Side-chain replacements in a minibinder against CobC

The target is the putative alpha-ribazole-5'-phosphate phosphatase CobC from Methylococcales, possibly one domain of it: MSRVIIDLLRHGEVDGGLCLGRGCDVPLNARGWSQMRAMLPEHPPWTGIATSPLRRCAEFAGELAGRLGVELRVDERLGELGFGEWEGRPWSELYERHGGQLSDFQRRPDRSPAPDGEHYPDFETRVAAAWEELLGLPGGRHWLVVAHAGTIRAILRRVLEFPVTRLFGIDVPPACLSRIVRDGADAPRLVFHGGRP

The starting design is an 83-residue minibinder: GRLSAREMVALLRIVDNGDPAYEEVADQTLSIEDLREIAEEVNADPEITEEQKRKAVAMIDFLIDLARQNGSDRVRLGNLPAI

Co-folded model of the target and the binder:
């Protein structure tokens, strides 16, 4: 039977304290590299890697794909939500100057975009397109998707069909690993979130 | 256990710098009343700078607002977006 396994890996730590969306292209810091490398099993199972184009994802994904000798797909649709005017600002500044807008965003991201930011339904549409493309590939594959907390939450929301008001009820810490399996034409299943491969 | 004013200011530094010690406090839950008391203590502490007071109170106000939007008088510190 045709089985597709897709693992989702959030990028590791970056230099901290900033709101980083699609418009900020910062690299992993040393601890971030260590976190992500620590998630690698002795015999990595991945037969292909898809990644956000942003450095904090793509640099690790590229290194890993080269080491494993597997296909690498850099997919613009996997980039983080665009945070517009919030991009690159310290969280302490956002709490101070935009706290009400920030809490509105956490409750209803579908209605309360950051100023000049990406609308959440548009974000979900592009992430869903990338996700469905991977799911539609021939079975017997085990993909690793290296992406962001927002991207991973969007995929989990699509898989589990929970209301958008519960989006931030899912913690996605740095280097968080999740596994989704789809057998044949069945609905995909979340096997674990915050596990080990 | 309720955070002290100094611990709330330390949390602000953890949030701004991504300090690993944050994970030890992320599961703590505070009531709106606790948060208001901490804000008063922050504002009253002469060893906390004006910038720290402003930022800590803003972070507290965000947490209170989030609790209210969820129909609760409590909030988990791990709900801060920097996490």

The site centres on a largely helical stretch of the target from Trp91 to Arg107, which mixes aromatic and aliphatic side chains with polar ones such as Ser92, Glu96 and Ser103. The binder lays its fourth helix along this stretch, with its first helix and C-terminal end alongside. All structures and binding changes here come from a structure prediction model, and none is measured. Each variant is built on the working design, the best so far, and compared with it.

The first variant changes binder Arg54, in the fourth helix, to Leu, and it scores below the starting design. Arg54 lies against target Glu96 and forms a salt bridge with it. With Leu, the model cannot place the binder reliably, so the new contacts are unknown. A plausible reading is that a hydrocarbon side chain leaves this carboxylate without a polar partner.

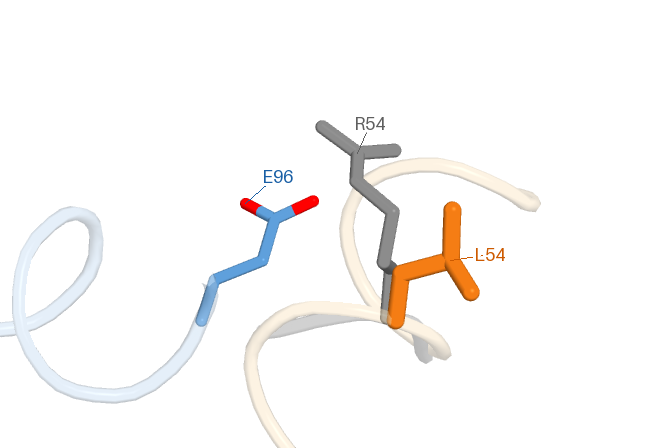
Binder Arg54 to Leu beside target Glu96, with the old side chain in gray, the new one in orange and target residues in blue. Here and below, any dashes link polar atoms that lie close in one sampled model; a bond that most other predictions lack is treated as absent in the text.

The next variant combines binder Val15 to Ile, Asp65 to Lys and Ala82 to Leu, and it underperforms in silico. In the starting design, Val15 in the first helix grazes target Gly17, Trp91 and Tyr95, Asp65 in the fourth hydrogen-bonds to target Ser103, and Ala82 in the tail rests on target Trp91. No dependable pose emerges, and the loss cannot be assigned to any one replacement.

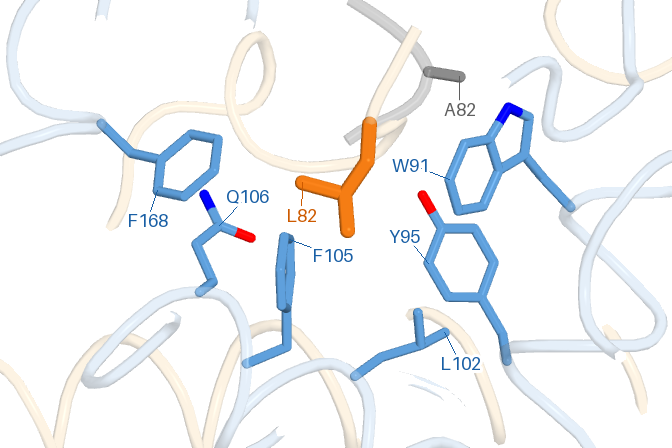
Binder Ala82 to Leu among target Trp91, Tyr95, Leu102, Phe105, Gln106 and Phe168.

Changing binder Asp65 to Ala on its own gives a variant that is less likely to bind, by the model. Its pose is again uncertain, but a methyl group cannot accept a hydrogen bond from target Ser103 as the carboxylate does, which suggests that this bond is useful.

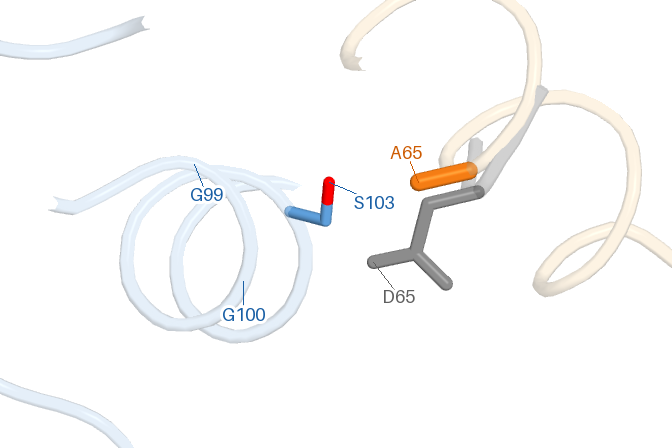
Binder Asp65 to Ala near target Gly99, Gly100 and Ser103.

With binder Phe62 changed to Asp, the variant scores far below the working design. The ring sits midway along the fourth helix, against target Tyr95, Leu102 and Ser103. The model finds no convincing arrangement for the variant, probably because Asp both removes a broad nonpolar surface and brings a charge to a patch where it would be poorly solvated.

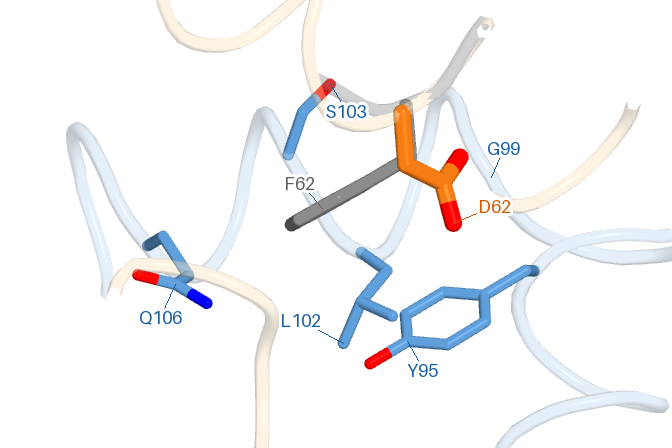
Binder Phe62 to Asp, laid onto the earlier design's pose, with target Tyr95, Gly99, Leu102, Ser103 and Gln106.

Binder Val15 to Thr underperforms in silico, with no well-defined pose. Thr has nearly the shape of Val but swaps a methyl for a hydroxyl. Although Val15 only brushes target Trp91 and Tyr95, the result suggests that polarity is unwelcome beside these rings.

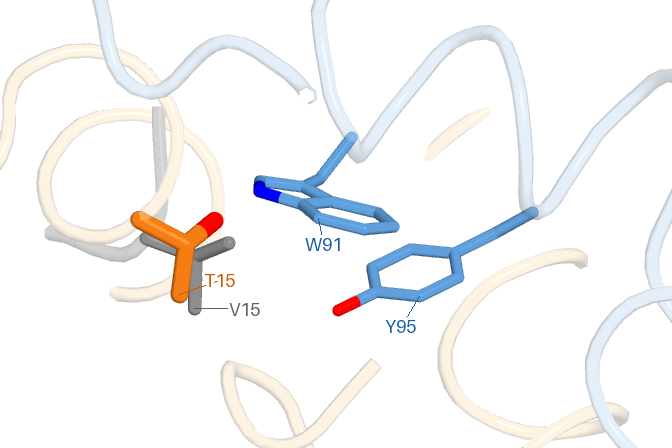
Binder Val15 to Thr near target Trp91 and Tyr95.

Binder Pro81 to Phe, in the short fifth helix, scores far above the starting design. Pro81 nestles against target Trp91, Tyr95 and Leu102, whereas Phe only skims Tyr95, so the ring's own contacts do not explain the gain. Elsewhere, binder Val15 settles onto target Trp91 and binder Asp16 gains a hydrogen bond to that residue's backbone, while binder Ala82 leaves it. Removing the rigid proline may let the binder seat differently. This variant becomes the working design.

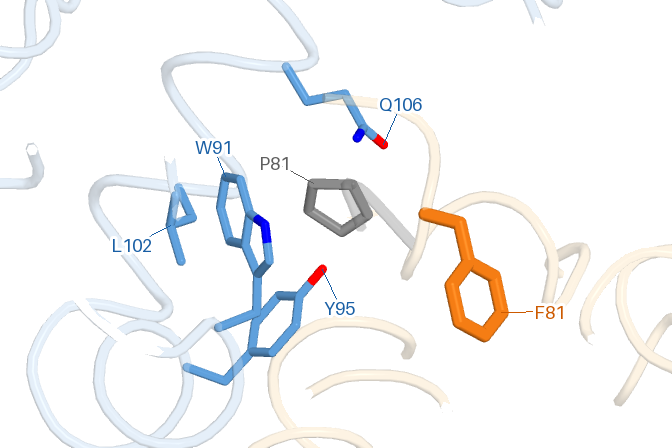
Binder Pro81 to Phe with target Trp91, Tyr95, Leu102 and Gln106.

Binder Gln69 to Lys, late in the fourth helix, scores about level with the working design. Gln hydrogen-bonds to target Ser103 and Asp104 and leans on Arg107. Lys keeps a bond to Ser103, reaches the backbone of Gly100 and makes a salt bridge with Asp104, but binder Asn70 loses its hydrogen bond to target Arg107. The exchanges may simply cancel, and Gln stays.

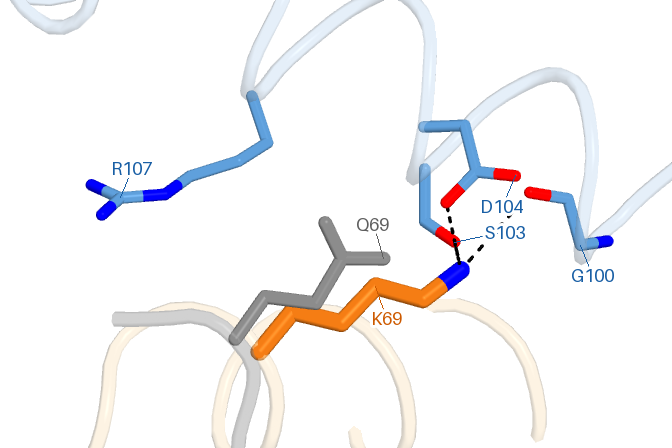
Binder Gln69 to Lys with target Gly100, Ser103, Asp104 and Arg107.

Replacing binder Ala58 with Met makes the design much less likely to bind, by the model. Ala58, in the fourth helix, fits against target Tyr95 and Glu96, and Met retains only Glu96. Binder Asp16 also loses its bond to the target's Trp91 backbone and its packing on Ser92. The helices seem to approach too closely here for a long side chain.

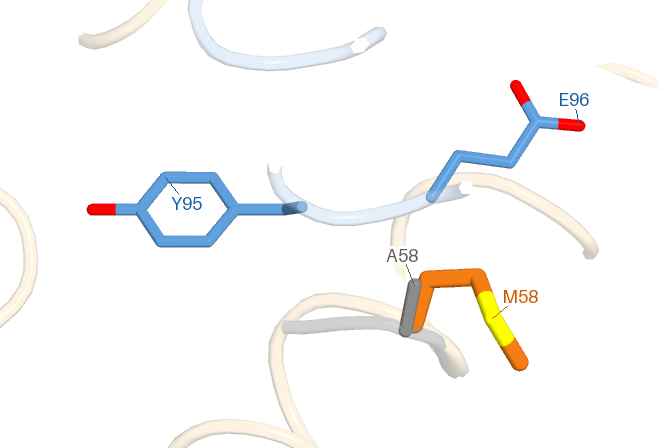
Binder Ala58 to Met against target Tyr95 and Glu96.

A variant carrying binder Asn17 to Leu, Ala58 to Lys and Gln69 to Asp falls far below the working design. Position 17, in the first helix, has only glancing contact with target Gly16 and Gly17 either way. Lys58, like Met, loses target Tyr95, and binder Asp16 again loses its bond to the Trp91 backbone. Asp69 gives up the bonds to target Ser103 and Asp104 and puts a negative charge near the latter. Crowding and repulsion are both plausible, but this variant cannot separate them.

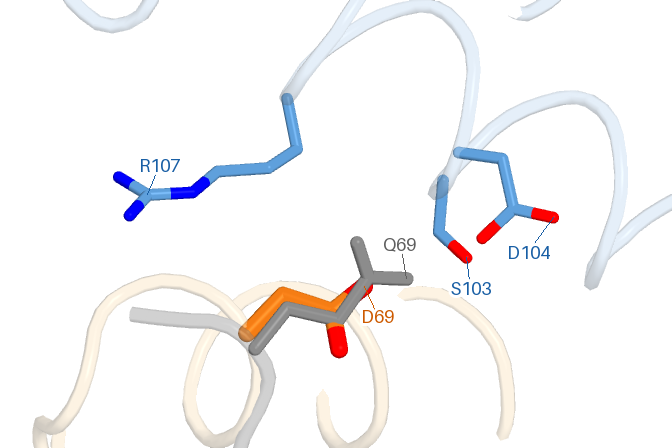
Binder Gln69 to Asp with target Ser103, Asp104 and Arg107.

Binder Phe81 to Thr outperforms the working design in silico. The smaller side chain packs against target Trp91, where Phe had little to touch. Binder Leu12 now meets target Ser92, and binder Glu23 pairs with target Arg31, though it also nears target Glu13 and some contacts around the tail disappear. A compact residue other than proline appears to suit this position, and Thr81 is carried forward.

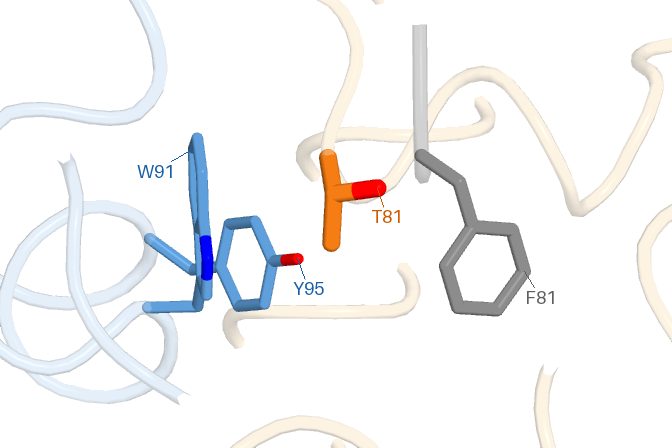
Binder Phe81 to Thr beside target Trp91 and Tyr95.

Binder Glu40 to Ala leaves predicted binding essentially unchanged. This third-helix position makes no lasting contact with the target in either form, so little effect is expected. The replacement is not kept.

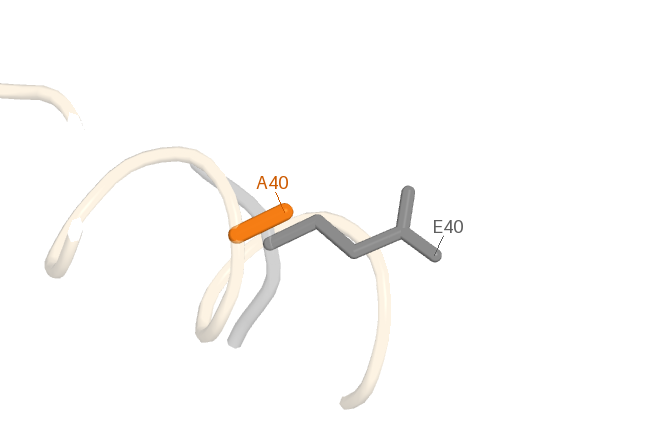
Binder Glu40 to Ala, with no target residue close enough to be drawn.

When binder Val15 becomes Asp, the variant underperforms by a wide margin in silico. In the working design Val15 packs on target Trp91, while Asp finds no stable partner. Neighbouring binder Asp16 loses its bonds to the target backbone at Trp91 and Ser92, and binder Leu12 leaves Ser92. Together with the Thr result, this suggests that a nonpolar residue here helps hold the first helix against the target.

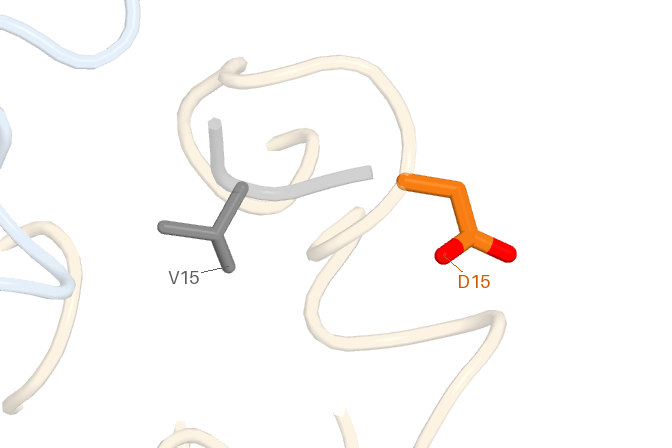
Binder Val15 to Asp, with the old binder laid onto the new pose and no target residue close enough to be drawn.

Binder Asn17 to Gln, Lys55 to Arg and Ile83 to Phe together score below the working design. Gln17 remains marginal to the interface. In the fourth helix, Lys55 rests on target Ser92, which Arg only grazes. The binder's terminal Ile83 contacts target Cys19, Phe83, Trp91 and Phe105, and the new ring adds Trp86, Leu102 and Phe168. However, binder Asn79 and Ala82 each lose a hydrogen bond to target Gln106. The share of each replacement is unclear.

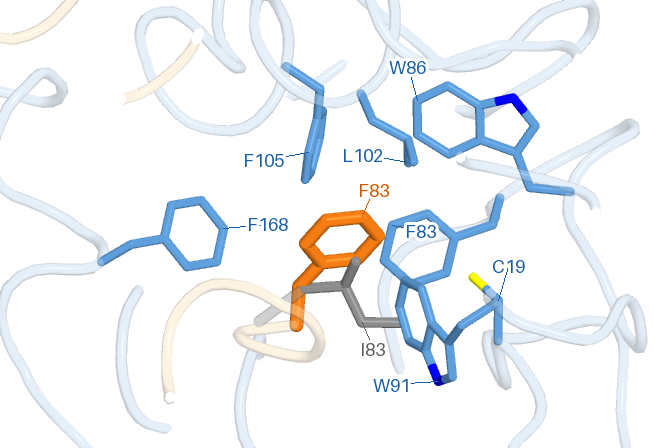
Binder Ile83 to Phe among target Cys19, Phe83, Trp86, Trp91, Leu102, Phe105 and Phe168.

Binder Arg54 to Ser is about as likely to bind as the working design, by the model. A hydrogen bond to target Glu96 takes the place of the salt bridge. Since Leu did worse here, albeit in an earlier design, polarity may matter more than positive charge. Arg54 remains.

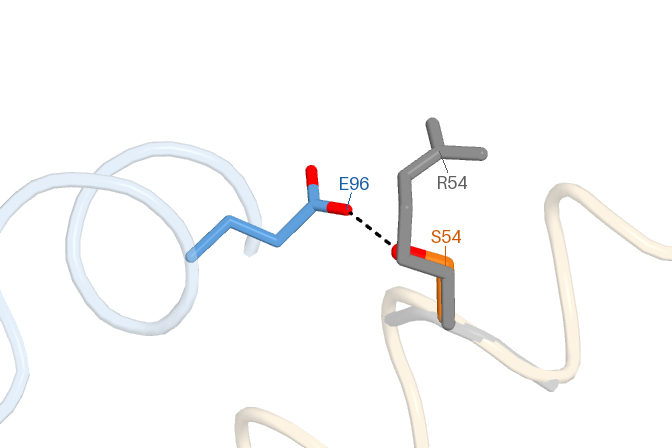
Binder Arg54 to Ser beside target Glu96.

Binder Ile83 to Phe, now by itself, underperforms in silico. The ring again touches more of the target's hydrophobic pocket than Ile does, and the same bonds from binder Asn79 and Ala82 to target Gln106 disappear, while the Ala82 backbone bonds to target Arg153. Fitting the larger ring probably shifts the tail at a cost that the extra packing does not repay.

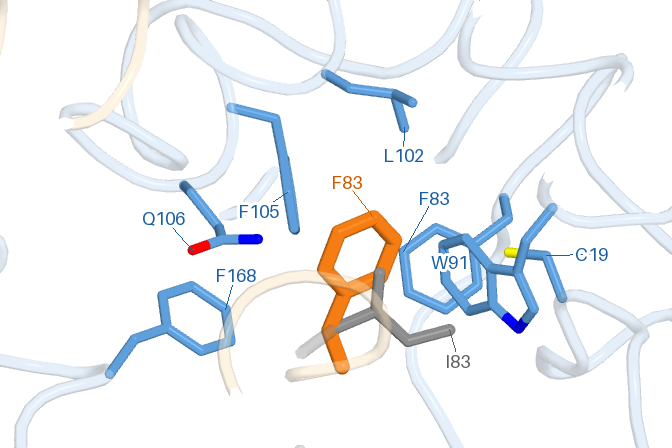
Binder Ile83 to Phe with target Cys19, Phe83, Trp91, Leu102, Phe105, Gln106 and Phe168.

Binder Asp16 to Tyr, in the first helix, scores far below the working design. Asp16 hydrogen-bonds to the backbone of target Trp91 and Ser92 and to the Ser92 side chain, as carboxylates often do at the start of a helix. Tyr merely lies against Ser92, and binder Leu12 and Val15 lose their packing on target Ser92 and Trp91. Asp16 thus looks like an anchor for its whole helix.

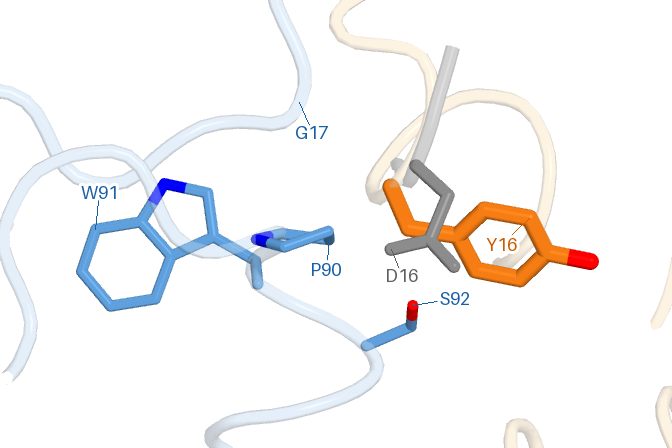
Binder Asp16 to Tyr with target Gly17, Pro90, Trp91 and Ser92.

The combination of binder Asp16 to Thr, Glu23 to Pro and Asn79 to Thr is far less likely to bind, by the model. Thr16 makes none of the hydrogen bonds of Asp, and binder Leu12 and Val15 again lose their packing. Pro23, in the second helix, removes both the salt bridge with target Arg31 and the like-charge approach to Glu13. Thr79, in the fifth, keeps only the backbone bond to target Gln106. The loss at position 16 echoes the Tyr variant, but the other replacements may contribute.

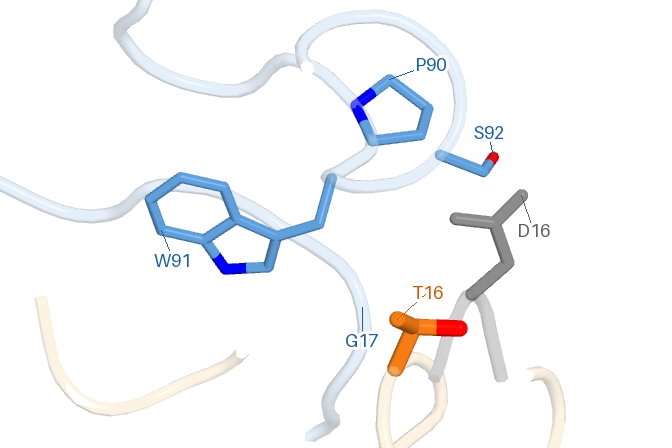
Binder Asp16 to Thr with target Gly17, Pro90, Trp91 and Ser92.

Binder Asp34 to Glu, Gln69 to Lys and Asn70 to Gly together outperform the working design in silico. Position 34, in the third helix, stays clear of the target, and position 70 hardly touches target Arg107 before or after. Lys69 again bonds to target Gly100 and Ser103 and pairs with Asp104, while binder Leu66 gains packing and a backbone hydrogen bond with target Arg107. Lys69 alone made no difference in an earlier design, so no single replacement can take the credit. All three are kept.

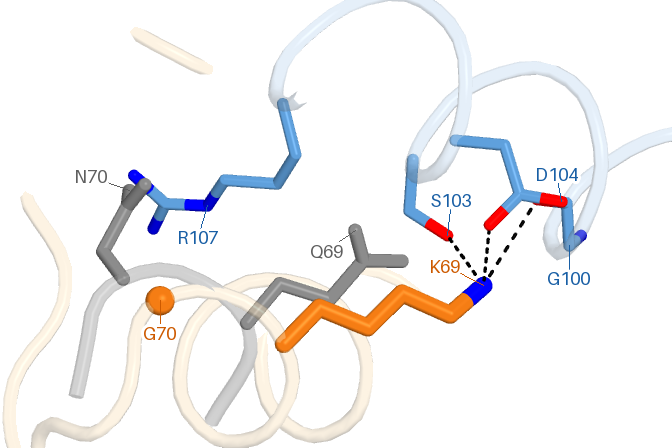
Binder Gln69 to Lys and Asn70 to Gly with target Gly100, Ser103, Asp104 and Arg107.

This variant is the best overall. It has a confidently modelled interface and scores far above the starting design, from which it differs by Glu34, Lys69, Gly70 and Thr81: GRLSAREMVALLRIVDNGDPAYEEVADQTLSIEELREIAEEVNADPEITEEQKRKAVAMIDFLIDLARKGGSDRVRLGNLTAI

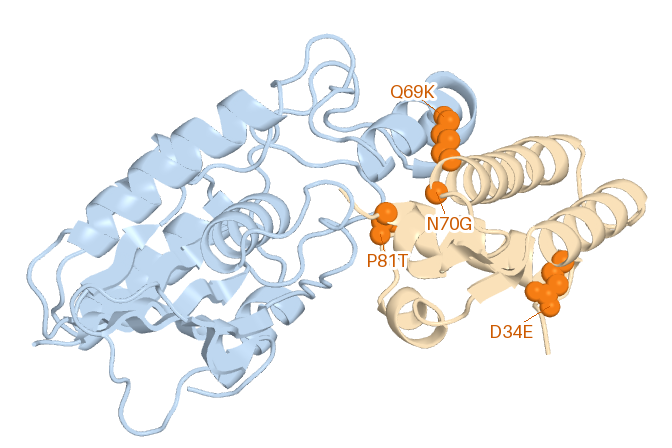
The whole final complex, with the target in pale blue, the binder in pale orange and the side chains that differ from the start as orange spheres.

Against this target, the predictions favor a binder that grips the Trp91 to Arg107 stretch at several points. In the binder's first helix, they favor Asp16 for bonding to the target's Trp91 and Ser92 backbone, with nonpolar Val15 against the Trp91 ring. In the fourth helix, they favor small Ala58 and large, hydrophobic Phe62 over target Tyr95, a polar residue at 54 facing target Glu96, and a hydrogen-bond acceptor at 65 for target Ser103. Either Lys or Gln at 69 suits target Asp104. Near the binder's C-terminus, they favor Thr over Phe or Pro at 81, and Ile at 83, which leaves the bonds to target Gln106 intact. The predictions argue against polarity at binder position 15, charge at 62, bulk at 58 or 83, loss of the carboxylate at 16 and, more tentatively, an acid at 69.